Scientist: The target is a hemerythrin-like domain-containing protein: MNVFEALRQDHDVQRELLEQLADTSGDEQVRRQGFAKLKTELTEHAAAEEKHFYAHLMQHEQTQDKARHSVAEHHDIDECIEQLEKTDYSSPQWLQLFKELQHLVSHHLEEEEQEVFQMGGKVLTDQQKEDLGSQYRNDMEKRRSA

The starting antibody Fv is: VH: EVQLVESGGGLVKPGGSLKLSCTASGFTLKKYNLSWVRQTPEKRLEWVAFILYGGIYQYYPDTVKGRFTISRDNAENTLYLQMSSLKSEDTAIYYCARHYYSAFAYWGLGTTLTVSS VL: DIQMTQSPSSLSASLGGRVTITCKASQDVSDDLAWYQHKPGKGPRLLIHYTNFLHPGIPSRFSGSGSGRDYSFSISNLEPEDVATYYCLQWHFTYSFGAGTKLELK

Where does it sit?

Colleague: On a mostly helical surface rich in acids and histidines, between Glu50 and Glu115. H: and L: mark the antibody's heavy and light chains, each numbered sequentially; unprefixed residues are the target's. Every structure and binding effect here is predicted, not measured.

Scientist: What comes of H:Leu52 to Met with H:Tyr59 to Asp, both in CDR-H2?

Colleague: The modelled interface deteriorates. Methionine keeps leucine's contact with Val71 and reaches Arg68. Aspartate forms a salt bridge with Arg68, but replaces a hydrogen bond to Asp65 with a likely repulsion. The starting design remains the parent, our best so far.

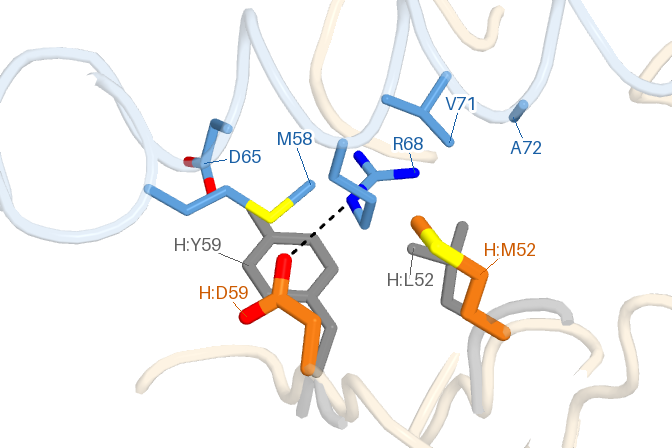
H:Leu52 to Met and H:Tyr59 to Asp near Asp65, Arg68 and Val71, with old side chains gray, new ones orange and target residues blue. Dashes in these pictures mark polar contacts in a single prediction; the discussion ignores those that don't recur across predictions.

Scientist: And L:Ser30 to Asn with L:Phe53 to Arg?

Colleague: This pair improves the modelled interface and enters the parent. In CDR-L1, asparagine keeps the backbone hydrogen bond to His107 and adds a hydrogen bond to Glu111. In CDR-L2, phenylalanine lay against Glu100 and His103; arginine hydrogen-bonds to His103. Either could be responsible.

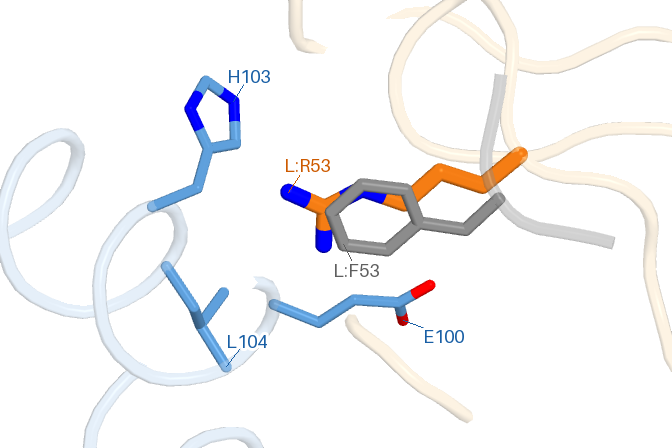
L:Phe53 to Arg beside Glu100, His103 and Leu104.

Scientist: What about H:Gln58 to Thr, in CDR-H2?

Colleague: The modelled interface is essentially unchanged. Neither residue makes a lasting target contact, and the parent keeps glutamine.

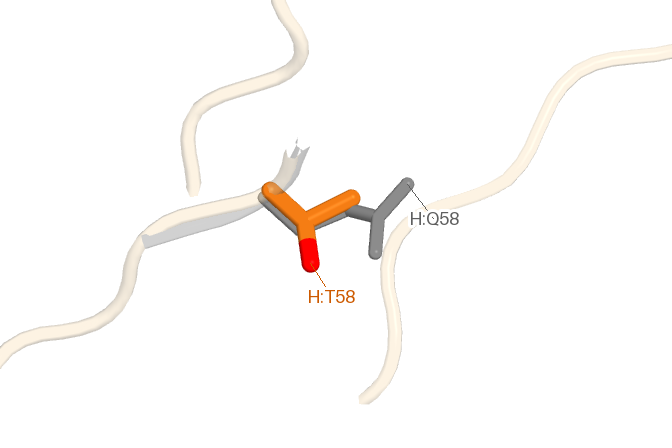
H:Gln58 to Thr, with no target residue close enough to draw.

Scientist: Suppose we combine H:Phe50 to Ile with H:Tyr101 to Ala?

Colleague: The modelled interface deteriorates, so both are dropped. Phenylalanine rested on Arg68, which isoleucine only grazes. In CDR-H3, alanine keeps the backbone bond to Asp76 but loses tyrosine's packing on Asp76 and Cys80 and its hydrogen bond to Gln83. Both probably leave gaps.

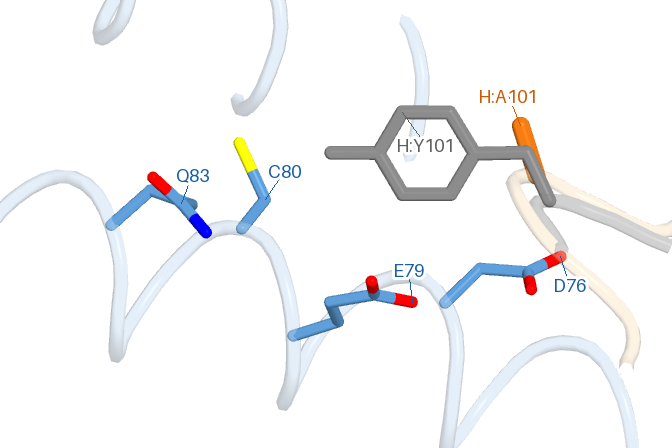
H:Tyr101 to Ala near Asp76, Glu79, Cys80 and Gln83.

Scientist: How does L:Tyr95 to Glu fare, in CDR-L3?

Colleague: It improves the modelled interface and is carried forward. Tyrosine packed against and hydrogen-bonded to Arg68; glutamate forms a salt bridge with it. Matching that positive charge plausibly explains the gain, though neighbouring contacts shift too.

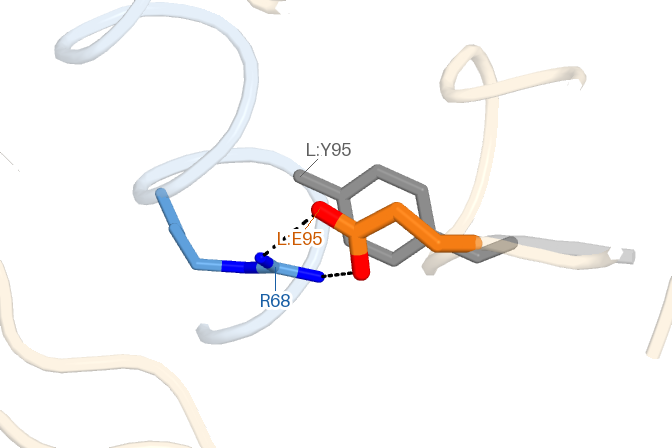
L:Tyr95 to Glu facing Arg68.

Scientist: What happens with H:Leu52 to His and L:Tyr50 to Phe?

Colleague: The modelled interface deteriorates sharply, and the parent stands. Histidine hardly reaches Val71, where leucine packed, and neighbouring H:Tyr53 loses its hydrogen bond to Glu50. In CDR-L2, phenylalanine still lies against Leu104 and His107 but lacks the hydroxyl that bonded to Asp76.

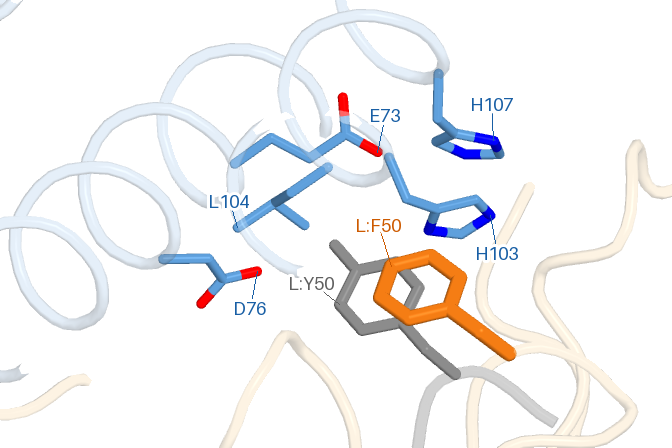
L:Tyr50 to Phe among Glu73, Asp76, His103, Leu104 and His107.

Scientist: And H:Leu52 to Tyr with L:His92 to Gln?

Colleague: Here the modelled interface deteriorates steeply, and neither stays. Tyrosine keeps the Val71 contact, but H:Tyr53 again loses Glu50, perhaps displaced by the bulkier neighbour. In CDR-L3, glutamine retains histidine's hydrogen bond to Glu115 but not the one to Lys66.

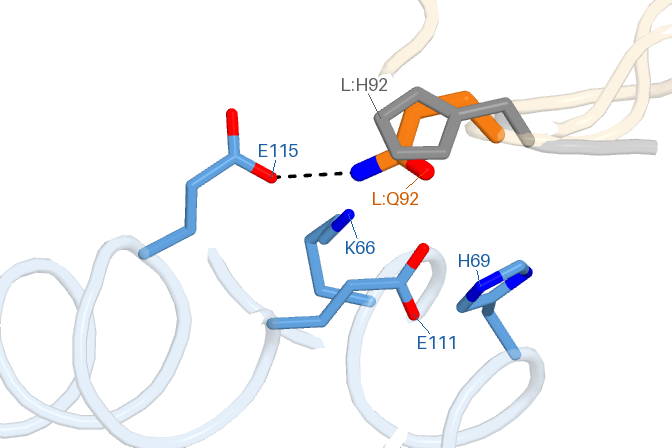
L:His92 to Gln near Lys66, His69, Glu111 and Glu115.

Scientist: What does H:Tyr59 to Leu do alone?

Colleague: The modelled interface deteriorates badly, so tyrosine stays. Its ring spanned Gln64 and Arg68, whereas leucine touches only Arg68, and framework residue H:Trp47 loses that arginine. The broad ring may organize this patch, which would also fit the aspartate round.

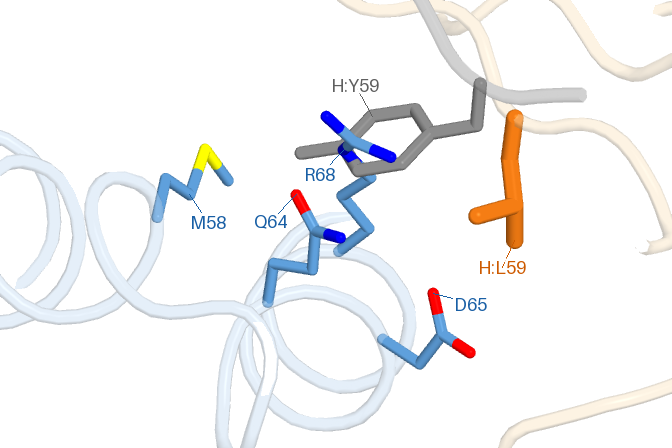
H:Tyr59 to Leu near Met58, Gln64, Asp65 and Arg68.

Scientist: How about H:Tyr101 to Arg with L:Thr94 to Gly?

Colleague: The modelled interface improves, giving a new parent. Arginine preserves tyrosine's contacts with Asp76, Cys80 and Gln83, reaches Leu104, and forms salt bridges with Glu79 and Glu100. In CDR-L3, threonine only brushed the target, while glycine's backbone hydrogen-bonds to Asp65 and His69, perhaps because the loop can approach more closely. This round cannot divide the credit.

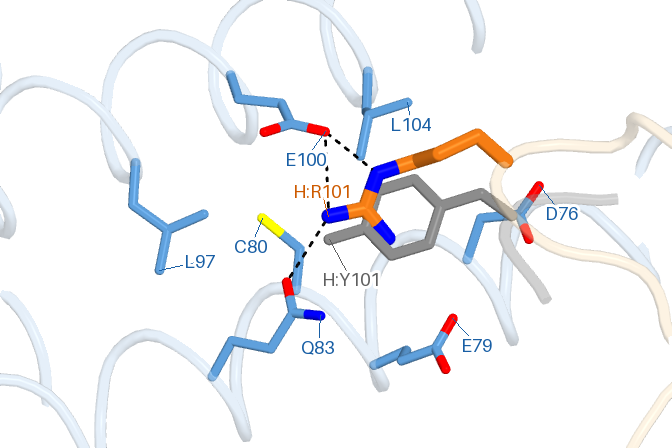
H:Tyr101 to Arg amid Asp76, Glu79, Cys80, Gln83, Glu100 and Leu104.

Scientist: What if we make H:Leu52 to Asp and H:Tyr53 to Asp?

Colleague: The modelled interface deteriorates, and we keep the parent. Position 52 lets go of Val71 and Ala72; position 53 loses Val71 and the Glu50 bond, retaining only His75. Short acids seem ill suited to a nonpolar patch beside a glutamate.

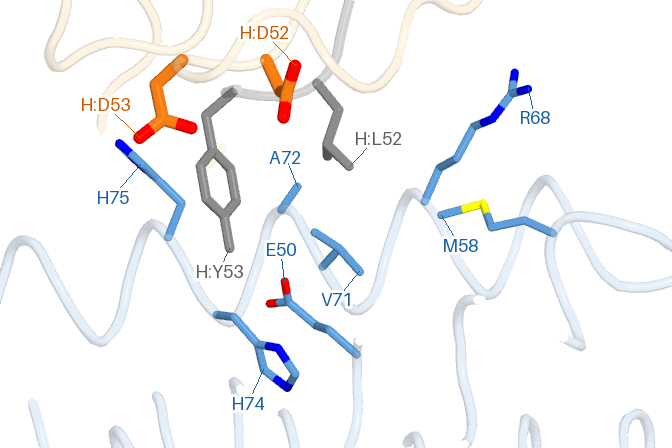
H:Leu52 to Asp and H:Tyr53 to Asp near Glu50, Val71, Ala72 and His75.

Scientist: And H:Leu52 to Arg with H:Ser102 to Gln?

Colleague: The modelled interface deteriorates severely, so both are discarded. Arginine gains a salt bridge with Glu50 but abandons Val71 and Ala72, and H:Tyr53 loses its own Glu50 bond. In CDR-H3, serine held Asp76 through both backbone and side chain; glutamine reaches Ala72 but loses that backbone bond. A new salt bridge need not repay what it displaces.

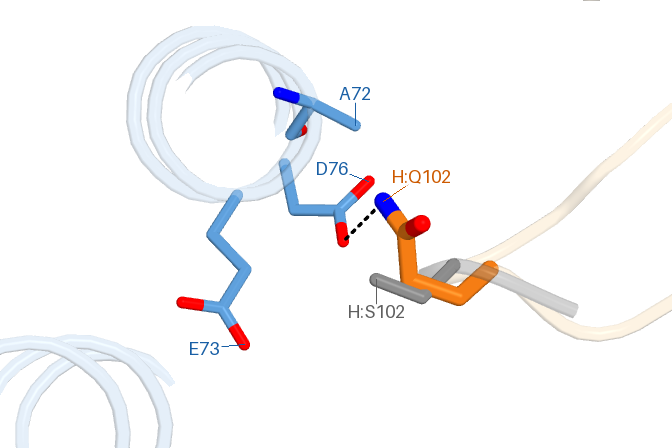
H:Ser102 to Gln beside Ala72, Glu73 and Asp76.

Scientist: What follows from H:Arg101 to Pro with L:Gly94 to Ser?

Colleague: The modelled interface deteriorates, leaving the parent in place. Proline has neither a charge nor a backbone NH, and arginine's network shrinks to a glancing contact with Asp76. Serine keeps the backbone bond to Asp65 but loses His69.

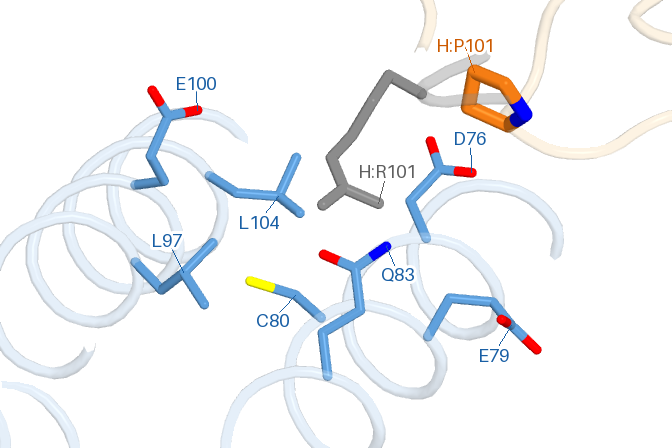
H:Arg101 to Pro near Asp76, Glu79, Gln83 and Glu100.

Scientist: How do H:Asn33 to Gln and H:Tyr57 to Phe compare?

Colleague: The modelled interface holds about level, so neither is adopted. In CDR-H1, glutamine keeps Ala72 and adds His75. In CDR-H2, phenylalanine keeps Met58 and adds Gln64 and Arg68. The extra packing brings no evident benefit.

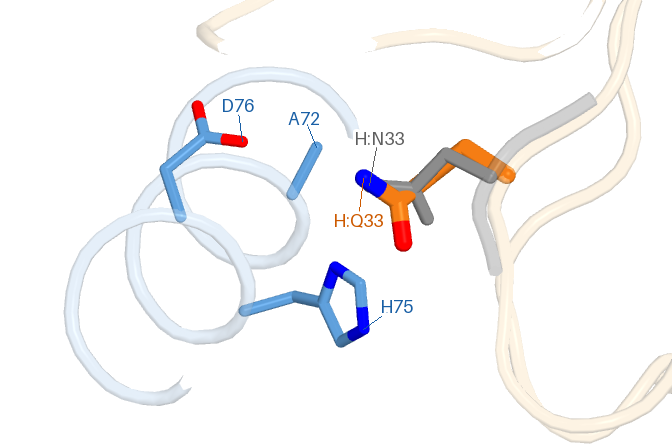
H:Asn33 to Gln beside Ala72, His75 and Asp76.

Scientist: And L:Asn30 to Lys?

Colleague: The modelled interface scarcely changes, and asparagine stays. The backbone bond to His107 disappears, and lysine merely skims His107 and Glu115, forming no salt bridge. The contacts don't explain why this costs so little.

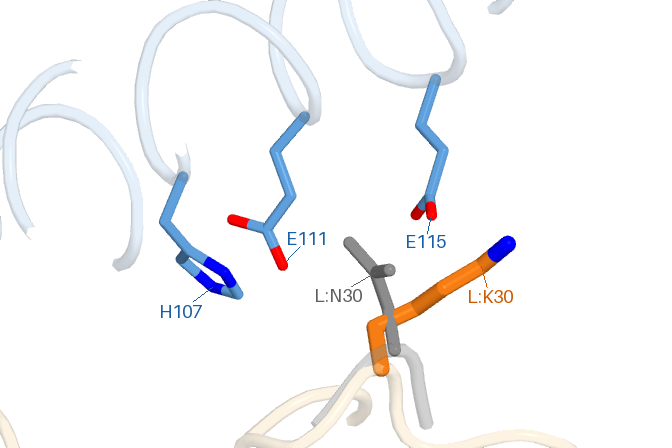
L:Asn30 to Lys near His107, Glu111 and Glu115.

Scientist: What about H:Arg101 to Trp?

Colleague: With tryptophan the modelled interface deteriorates, so arginine remains. The ring still packs on Cys80 and Leu104, and the backbone still bonds to Asp76, but both salt bridges and the Gln83 bond vanish. This lone edit suggests that bulk cannot replace arginine's charge and hydrogen bonding.

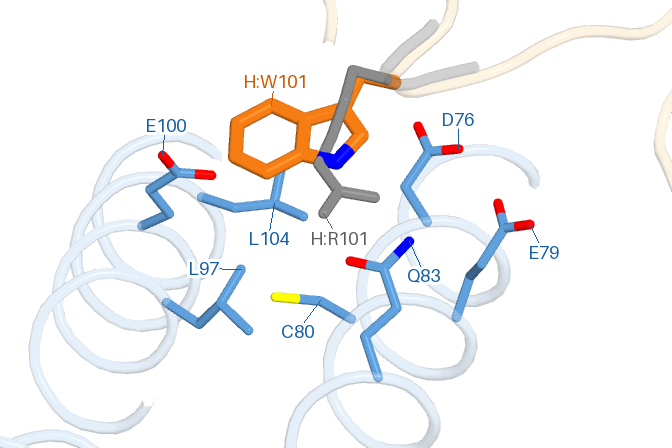
H:Arg101 to Trp among Glu79, Cys80, Gln83, Glu100 and Leu104.

Scientist: Which design comes out best overall?

Colleague: The one combining L:Ser30 to Asn, L:Phe53 to Arg, L:Tyr95 to Glu, H:Tyr101 to Arg and L:Thr94 to Gly. Its modelled interface is confidently predicted and improves greatly on the start: VH: EVQLVESGGGLVKPGGSLKLSCTASGFTLKKYNLSWVRQTPEKRLEWVAFILYGGIYQYYPDTVKGRFTISRDNAENTLYLQMSSLKSEDTAIYYCARHYRSAFAYWGLGTTLTVSS VL: DIQMTQSPSSLSASLGGRVTITCKASQDVNDDLAWYQHKPGKGPRLLIHYTNRLHPGIPSRFSGSGSGRDYSFSISNLEPEDVATYYCLQWHFGESFGAGTKLELK

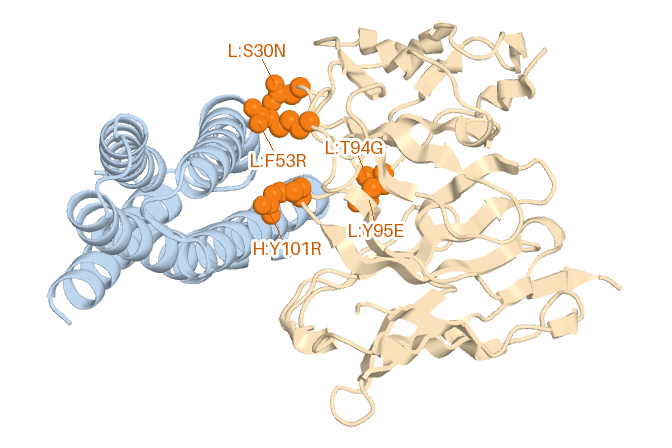
The final complex, with the target pale blue, the binder pale orange and side chains that differ from the start as orange spheres.

Scientist: So what does this target want from a binder?

Colleague: The predictions favor well-placed opposite charges: arginine at H:101 for Glu79 and Glu100, and glutamate at L:95 for Arg68. They also favor tyrosine at H:59, lying across Gln64 and Arg68.

With less certainty, because these positions changed only in pairs, they favor leucine at H:52 over Val71 and Ala72, tyrosine at H:53 bonding to Glu50, serine at H:102 holding Asp76, arginine at L:53 beside His103, and glycine at L:94 bringing its backbone to Asp65 and His69.

They disfavor trading the H:59 ring for a smaller side chain, removing the charge at H:101, and crowding or charging H:52, where every replacement came in a round that left the modelled interface worse.